# Interface chemistry of a nanobody designed against an mRNA interferase

The target was an mRNA interferase from Curtobacterium sp. Leaf261, or possibly one domain of it: MVIRRGDVHWARLTQTDGLVKRRPVLVVQADRFNRSRIGSVLVVPLTSNTAAGEYPGNVFVPSSVSGLARDSVVTTPEVRSLQRHEVDERIAELPLSLVRDVDRGLRLVLGL

The starting binder was a nanobody (VHH) of 112 residues: EVQLVESGGGLVQAGGSLRLSCVASGIDISSNQLAWYRQPPGNERDWVATITRDYKFYADSVKGRFTVSRDNAKNTLYLQMNSLEPEDTATYYCWDNENGIWGQGTLVTVSS

Co-folded model of the target and the binder:
Amino acid sequence: MVIRRGDVHWARLTQTDGLVKRRPVLVVQADRFNRSRIGSVLVVPLTSNTAAGEYPGNVFVPSSVSGLARDSVVTTPEVRSLQRHEVDERIAELPLSLVRDVDRGLRLVLGL
Amino acid sequence: EVQLVESGGGLVQAGGSLRLSCVASGIDISSNQLAWYRQPPGNERDWVATITRDYKFYADSVKGRFTVSRDNAKNTLYLQMNSLEPEDTATYYCWDNENGIWGQGTLVTVSS
Repeated sequence: MVIRRGDVHWARLTQTDGLVKRRPVLVVQADRFNRSRIGSVLVVPLTSNTAAGEYPGNVFVPSSVSGLARDSVVTTPEVRSLQRHEVDERIAELPLSLVRDVDRGLRLVLGL
Repeated sequence: EVQLVESGGGLVQAGGSLRLSCVASGIDISSNQLAWYRQPPGNERDWVATITRDYKFYADSVKGRFTVSRDNAKNTLYLQMNSLEPEDTATYYCWDNENGIWGQGTLVTVSS
């Protein structure tokens, strides 16, 4: 399975209560690292909870380009490190303009 | 001084229409992710609509009735509200996601 920055995947995320849930995530790790032997992948979850759009840096994504059933929000502060085997099938490739919007949100929340 | 100022609210009968404006000063909002939120009396603030560079998003409760737009030459965000219902009664706020700024709100009252 090829993992590329800007792709949306299903992934198995461990919650704070220890339960694992299948969630959509956006790959934000640079492709130089995705093509390397590193065992981890940096991702940001997507949520259909539109209240998340209230937070600076979060990015709305339409269902027509995410491949998800509902419009969703990329929650840029929630950067997660997953093992490659926790990243499941690719759902979609986001348009570059949306990836750039996420980049701006990440710079804002990370102080870069 | 940076601010967002909403206008266009008022009293309208059910089935009527209103157009809200949100004028920005001190910042350029031309490509920003911008949104309308509303707070019904005694309730929490709800998301209404979002416009990004390339896309528009609507809450299910307003789809087909409301249209979000912007005029970059006037540095202004709009919300066209048609087929208004009493449950649309709220204070409407504009939001600039990139600068983290709320407007002060404009009251819309829809009478039955």

Residues were numbered sequentially along each chain, not by an antibody scheme. All structures and binding effects came from computation rather than measurement.

In the starting model, the site had three parts. An exposed stretch of target backbone, from Gly53 to Phe60, made hydrogen bonds with binder Gln33, Tyr37, Trp95 and Asn97. Beside it, a hydrophobic patch of target Phe60, Val61, Pro62, Val65 and Leu98 lay under binder Trp47, Thr50, Tyr55 and Phe57. A helical segment presented target Asp101 and Arg104, which formed salt bridges with binder Arg53 and Glu98, respectively. Each trial was made from, and compared with, the best design to that point, termed the current lead.

## 1. p.Gln33Arg/p.Thr52Ser

The predicted effect of p.Gln33Arg/p.Thr52Ser was to weaken binding greatly. Binder Gln33, in CDR1, had hydrogen-bonded to the backbone of target Asn58 and Phe60, whereas Thr52 in CDR2 had made no steady contact. The variant could not be placed reliably on the target. Arginine, being longer and charged, may not have fitted where the neutral amide met the backbone.

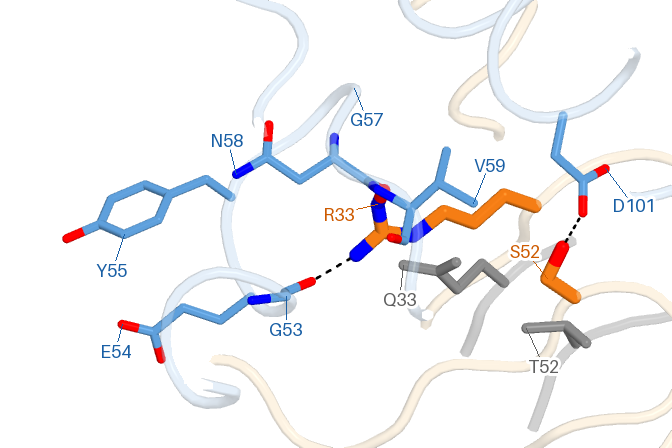
Close-up of p.Gln33Arg/p.Thr52Ser, with old side chains in gray, new ones in orange and target residues, including Asn58, Val59 and Asp101, in blue. Throughout, dashed lines are the polar contacts of just the one model drawn; the text follows the consensus of the predictions, so the two can differ.

## 2. p.Gln33Arg/p.Lys56Ile

In short, p.Gln33Arg/p.Lys56Ile was expected to bind far worse. Like Thr52, Lys56 in CDR2 had lacked a stable contact with the target, and again no dependable binding mode emerged. The shared arginine at binder position 33 was therefore the more plausible cause.

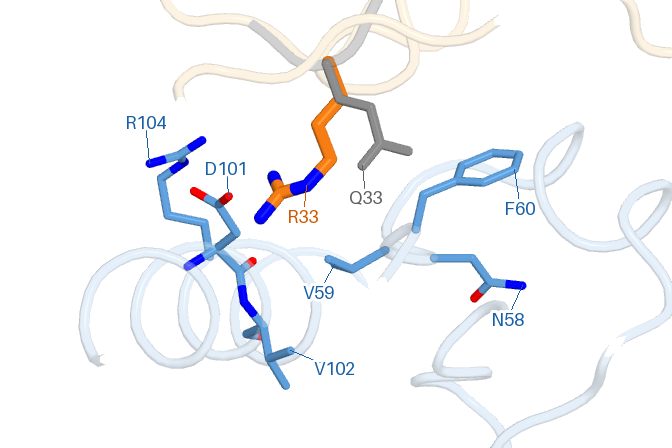
The p.Gln33Arg mutation laid onto the earlier design's pose, with target residues including Asn58, Val59 and Phe60.

## 3. p.Gln33Ile/p.Trp95Asn

When binding was modelled for p.Gln33Ile/p.Trp95Asn, the result was a loss relative to the current lead. Trp95 in CDR3 had rested against target Glu54 and Pro56 and hydrogen-bonded to the backbone of Gly53. Asparagine offered much less packing surface, and the isoleucine side chain could not reproduce the hydrogen bonds of binder Gln33. Either change may have mattered, but the variant's position was too uncertain to tell.

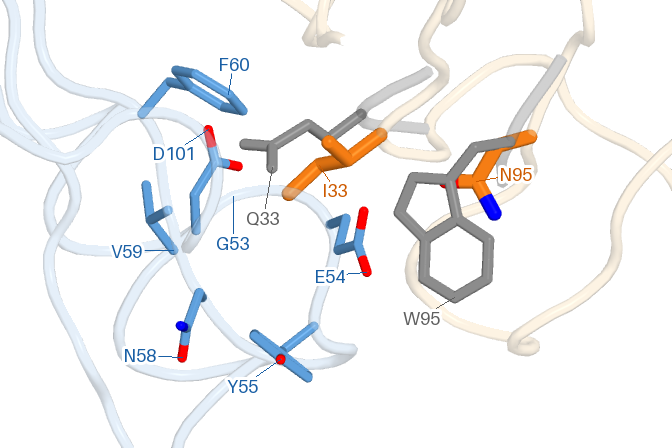
Close-up of p.Gln33Ile/p.Trp95Asn, with target residues including Gly53, Glu54, Asn58 and Phe60.

## 4. p.Phe57Val/p.Glu98Ala

What p.Phe57Val/p.Glu98Ala did to predicted binding was weaken it severely. Phe57 in CDR2 had covered target Phe60, Val61, Pro62 and Asp71, while Glu98 in CDR3 had paired with target Arg104. No convincing complex was obtained. Shortening both side chains presumably removed hydrophobic packing and a salt bridge at once.

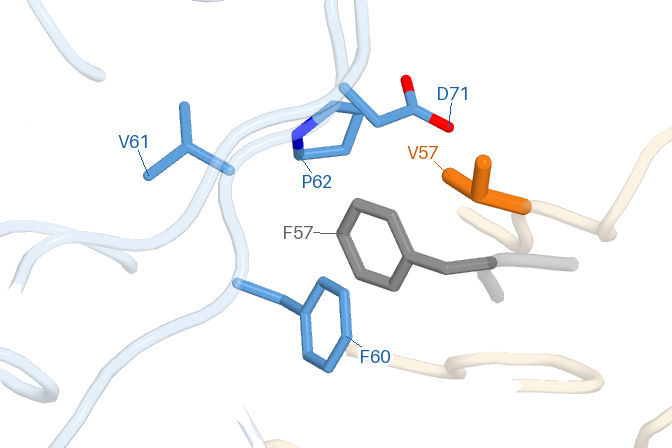
Close-up of p.Phe57Val with target Phe60, Val61, Pro62 and Asp71.

## 5. p.Gln33Arg/p.Arg53Lys

For p.Gln33Arg/p.Arg53Lys, the prediction was much poorer binding. Arg53 in CDR2 had formed a salt bridge with target Asp101 while lying near the like charge of target Arg104. Lysine kept the positive charge, so the arginine at binder position 33 was again the likelier cause, although the model gave no trustworthy new contacts.

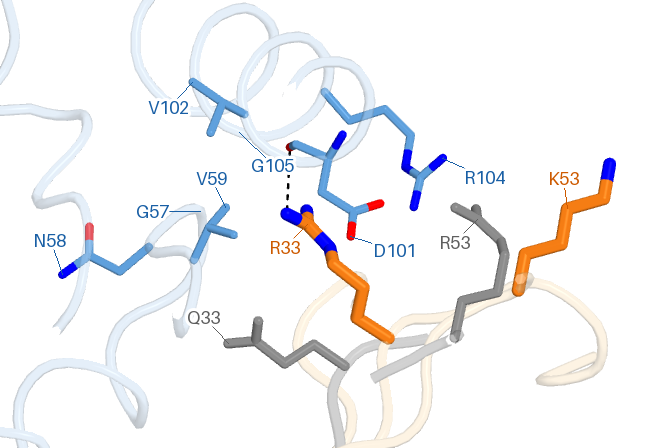
Close-up of p.Gln33Arg/p.Arg53Lys, with target residues including Asn58, Asp101 and Arg104.

## 6. p.Tyr55Pro/p.Phe57Val

Computed binding for p.Tyr55Pro/p.Phe57Val showed a large loss against the current lead. Binder Tyr55 had lain across target Pro62, Val65 and Leu98, so this pair removed both CDR2 aromatic rings from the hydrophobic patch. Proline may also have distorted the loop by restricting its backbone. The variant had no well-defined orientation on the target.

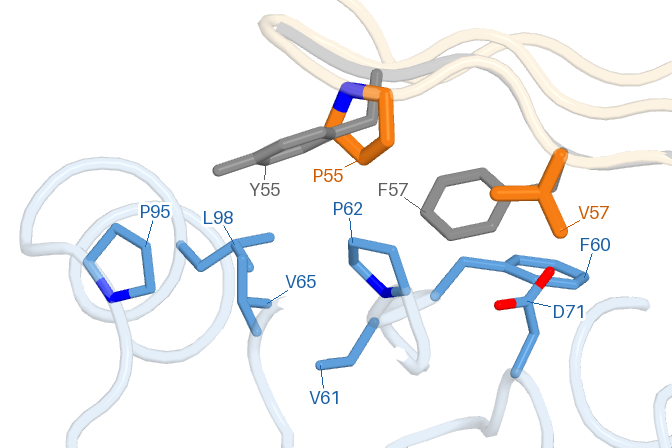
The p.Tyr55Pro/p.Phe57Val variant laid onto the earlier design's pose, with target residues including Phe60, Pro62, Val65 and Leu98.

## 7. p.Arg53Gly/p.Asn97Asp

The modelled effect of p.Arg53Gly/p.Asn97Asp was to weaken binding sharply. Asn97 in CDR3 had hydrogen-bonded to the backbone of target Tyr55, Gly57 and Asn58. Aspartate has a similar shape but, when charged, cannot donate hydrogen bonds to backbone carbonyls. Glycine meanwhile removed the side chain that had paired with target Asp101. With both changed and no reliable placement, their contributions could not be separated.

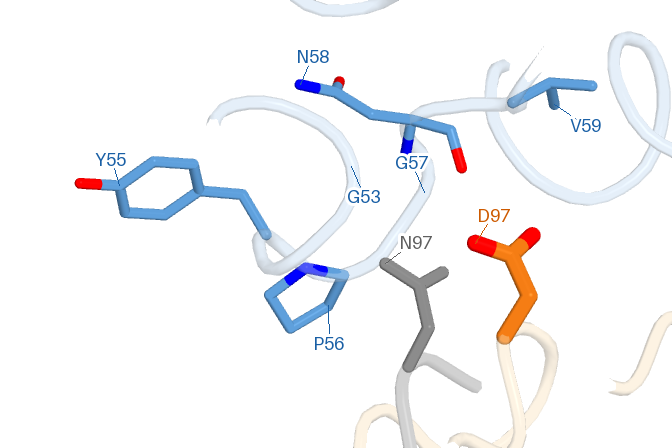
Close-up of p.Asn97Asp, with target residues including Tyr55, Pro56, Gly57 and Asn58.

## 8. p.Ser31Thr/p.Gln33Arg

In brief, p.Ser31Thr/p.Gln33Arg was predicted to bind far less well. Ser31 in CDR1 had only grazed target Arg104, and threonine added just a methyl group. The complex was again poorly defined, consistent with arginine being unsuited to binder position 33. The starting design remained the current lead.

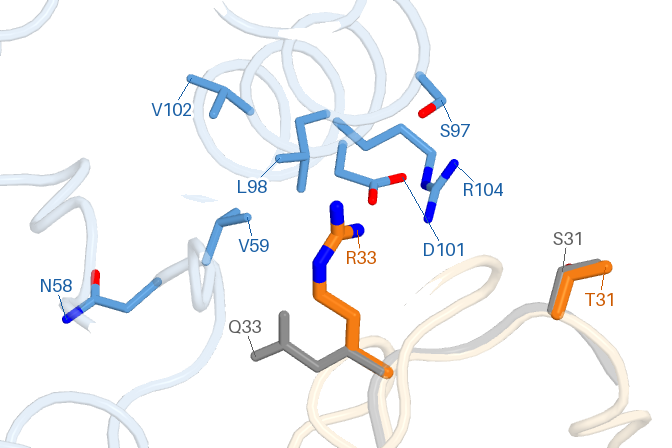
The p.Ser31Thr/p.Gln33Arg variant laid onto the earlier design's pose, with target residues including Asn58, Asp101 and Arg104.

## 9. p.Thr52Ile/p.Arg53His

When binding was modelled for p.Thr52Ile/p.Arg53His, the result was a gain over the current lead. Where threonine had made no steady contact, binder Ile52 packed against target Leu98 and Asp101. Binder His53 replaced the salt bridge to Asp101 with a hydrogen bond, bonded to the backbone of target Ser97 and packed against both residues. Binder Asp54 lost its own hydrogen bond to Ser97.

The gain may have reflected added packing, the removal of a positive charge near target Arg104, or both. The two mutations were carried forward.

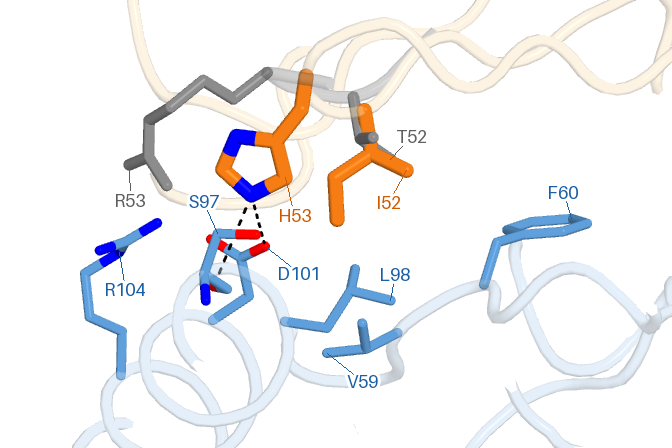
Close-up of p.Thr52Ile/p.Arg53His, with target residues including Ser97, Leu98, Asp101 and Arg104.

## 10. p.Ser31Asp/p.Glu98Trp

What p.Ser31Asp/p.Glu98Trp did to predicted binding was strengthen it. Binder Glu98 had packed against target Arg104 and formed a salt bridge with it, whereas Trp98 spread over target Gly57, Val59, Asp101 and Arg104. Binder Ser31 had by now made a backbone hydrogen bond to Arg104, which Asp31 merely brushed, and binder His53 lost its bond to the target Ser97 backbone.

Broad packing by the indole ring plausibly outweighed these polar losses, though the aspartate's charge near Arg104 may also have helped. Both mutations were retained.

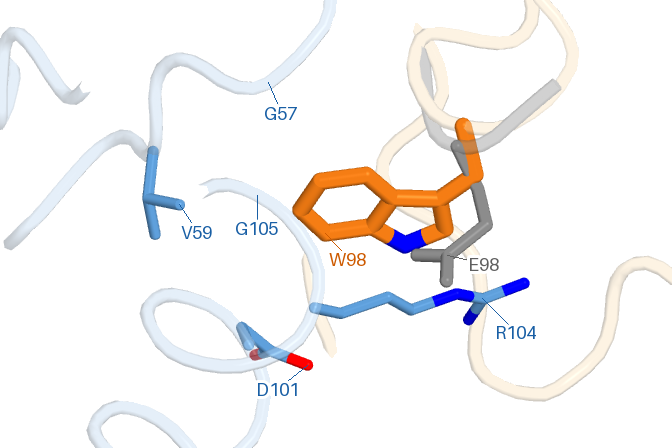
Close-up of p.Glu98Trp with target Gly57, Val59, Asp101, Arg104 and Gly105.

## 11. p.Asn32Thr/p.Gln33Ser

For p.Asn32Thr/p.Gln33Ser, the prediction was much weaker binding. In CDR1, Asn32 had hydrogen-bonded to target Arg104, and Gln33 to the backbone of target Asn58 and Phe60. Neither replacement kept a lasting contact, suggesting that short hydroxyl side chains lacked the necessary reach. Binder Ile52 also lost its packing against target Leu98 and Asp101, as did binder Trp95 against target Pro56. A new backbone hydrogen bond from binder Asp31 to Arg104 did not compensate.

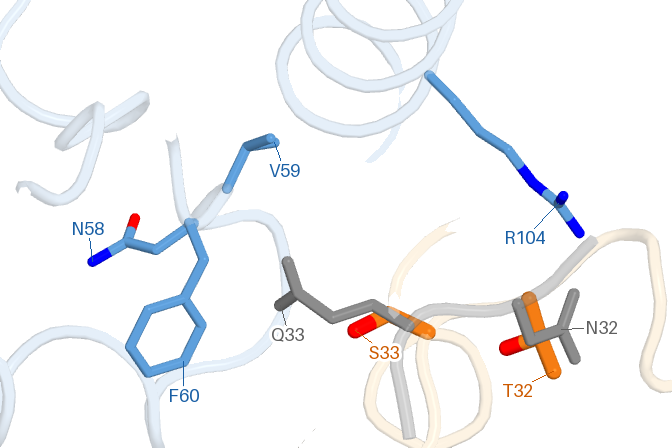
Close-up of p.Asn32Thr/p.Gln33Ser with target Asn58, Val59, Phe60 and Arg104.

## 12. p.Gln33Ile/p.Asn97Gly

Computed binding for p.Gln33Ile/p.Asn97Gly fell far below that of the current lead. Binder Asn97 had bonded to the backbone of target Tyr55 and Gly57 and rested against Pro56. Losing its amide together with that of binder Gln33 probably left much of the target loop without hydrogen-bond partners, and no credible binding mode was found.

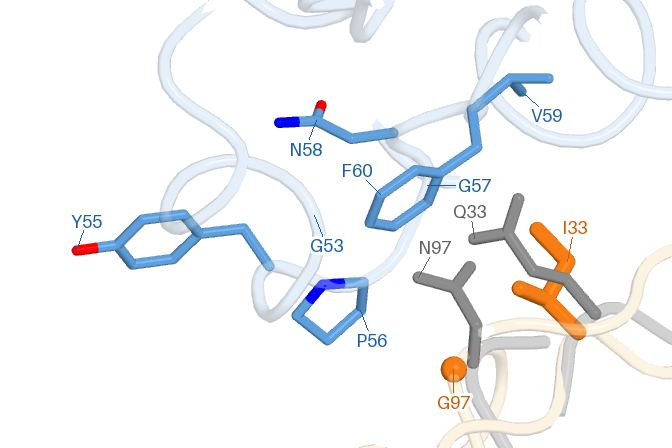
Close-up of p.Gln33Ile/p.Asn97Gly, with target residues including Tyr55, Gly57, Asn58 and Phe60.

## 13. p.Asp31Glu/p.Asn97Met

The predicted effect of p.Asp31Glu/p.Asn97Met was to weaken binding greatly. Binder Asp31 had scarcely touched target Arg104, and glutamate preserved its charge. Methionine was the more probable cause, since it placed a longer, nonpolar side chain where an amide had bonded to the target backbone. The variant's own contacts could not be established.

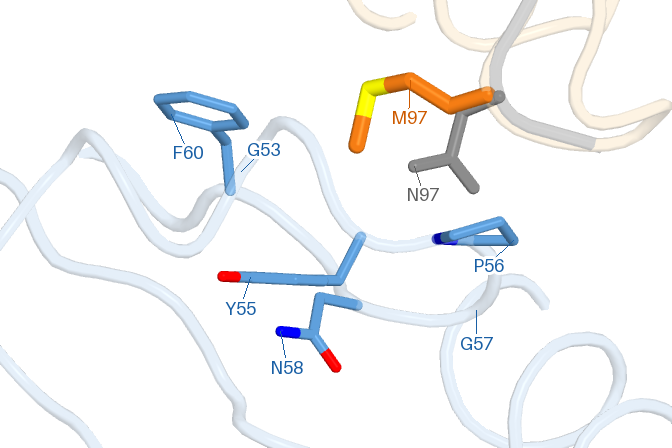
Close-up of p.Asn97Met, with target residues including Tyr55, Pro56, Gly57 and Asn58.

## 14. p.Gln33Met/p.Trp95Leu

In short, p.Gln33Met/p.Trp95Leu was expected to bind worse. Binder Met33 packed against target Val59 and Phe60 but lacked the glutamine's hydrogen bonds. Binder Leu95 only skimmed target Glu54, where tryptophan had covered Glu54 and Pro56, and binder Asn97 also lost its packing against Pro56. The new nonpolar contact apparently did not offset these combined losses.

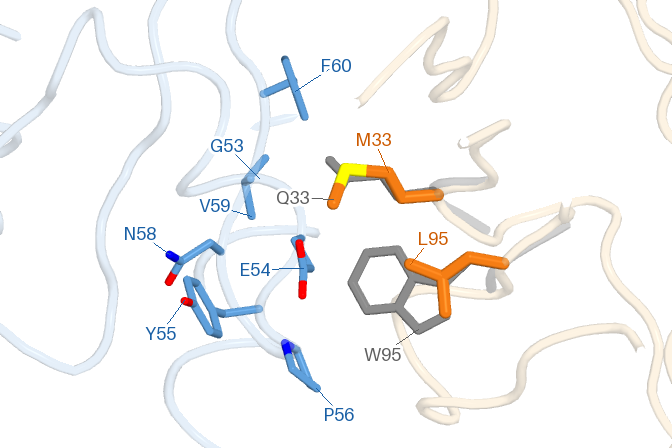
Close-up of p.Gln33Met/p.Trp95Leu, with target residues including Glu54, Pro56, Val59 and Phe60.

## 15. p.Gln33Arg/p.Trp98Glu

When binding was modelled for p.Gln33Arg/p.Trp98Glu, the result was a large loss relative to the current lead. Restoring glutamate removed the ring that had covered target Gly57, Val59, Asp101 and Arg104. Earlier leads had formed defined complexes with binder Glu98, however, so the absence of one here pointed mainly to Arg33.

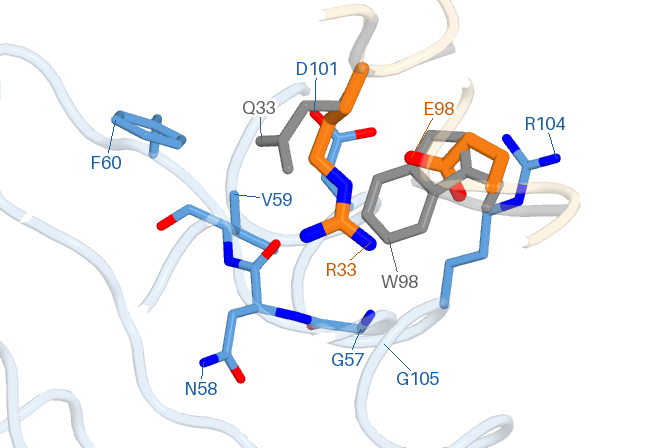
The p.Gln33Arg/p.Trp98Glu variant laid onto the earlier design's pose, with target residues including Asn58, Phe60, Asp101 and Arg104.

## 16. p.Asp54Glu/p.Phe57Leu

What p.Asp54Glu/p.Phe57Leu did to computed binding was strengthen it. Binder Leu57 kept the phenylalanine's packing against target Phe60, Pro62 and Asp71, though not Val61. Neither acidic residue at binder position 54 made a steady contact, but the neighbouring His53 regained its hydrogen bond to the backbone of target Ser97. CDR2 may have settled more favourably, although the contacts did not fully explain the gain. Both mutations were kept.

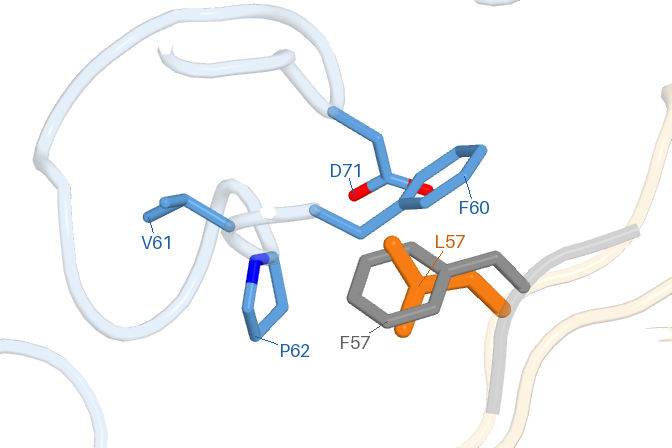
Close-up of p.Phe57Leu with target Phe60, Val61, Pro62 and Asp71.

## The final design and the target's preferences

The best design overall carried p.Ser31Asp/p.Thr52Ile/p.Arg53His/p.Asp54Glu/p.Phe57Leu/p.Glu98Trp. It was predicted to bind far better than the starting nanobody, and its interface was modelled with moderate confidence.

Its sequence was: EVQLVESGGGLVQAGGSLRLSCVASGIDISDNQLAWYRQPPGNERDWVATIIHEYKLYADSVKGRFTVSRDNAKNTLYLQMNSLEPEDTATYYCWDNWNGIWGQGTLVTVSS

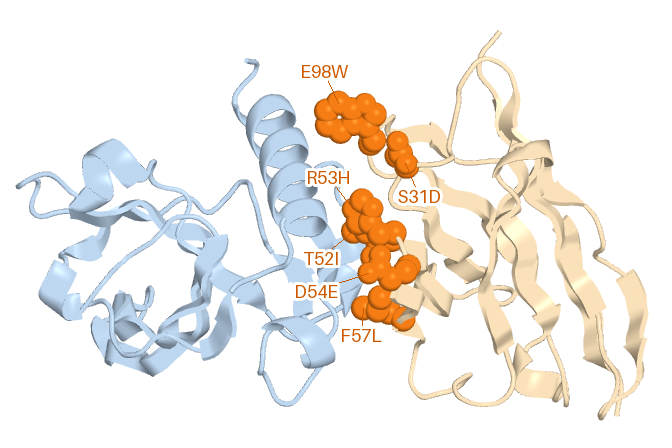
The whole final complex, with the target in pale blue, the binder in pale orange and the side chains that differ from the start as orange spheres.

The predictions favoured neutral amides at binder Gln33 and Asn97, hydrogen-bonded to the target backbone between Tyr55 and Phe60. Aromatic residues supported them, with binder Tyr37 against target Glu54 and binder Trp95 against target Glu54 and Pro56. Over the hydrophobic patch around target Phe60 and Pro62, the favoured design kept binder Trp47, Thr50 and Tyr55, with a sizeable nonpolar residue such as leucine at position 57. The framework residues Tyr37, Trp47 and Thr50 were never varied.

Along the target helix, the predictions favoured packing and hydrogen bonds over the original salt bridges. In the final model, hydrophobic binder Ile52 met target Leu98, the polar ring of binder His53 bonded to target Ser97 and Asp101, and aromatic binder Trp98 retained its packing only against target Arg104.

Because mutations always came in pairs, preferences at single positions remained inferences. Within that limit, the predictions argued against shrinking binder Trp95, placing proline at 55 or valine at 57, and replacing Asn97. Most consistently, they argued against replacing binder Gln33, particularly with arginine.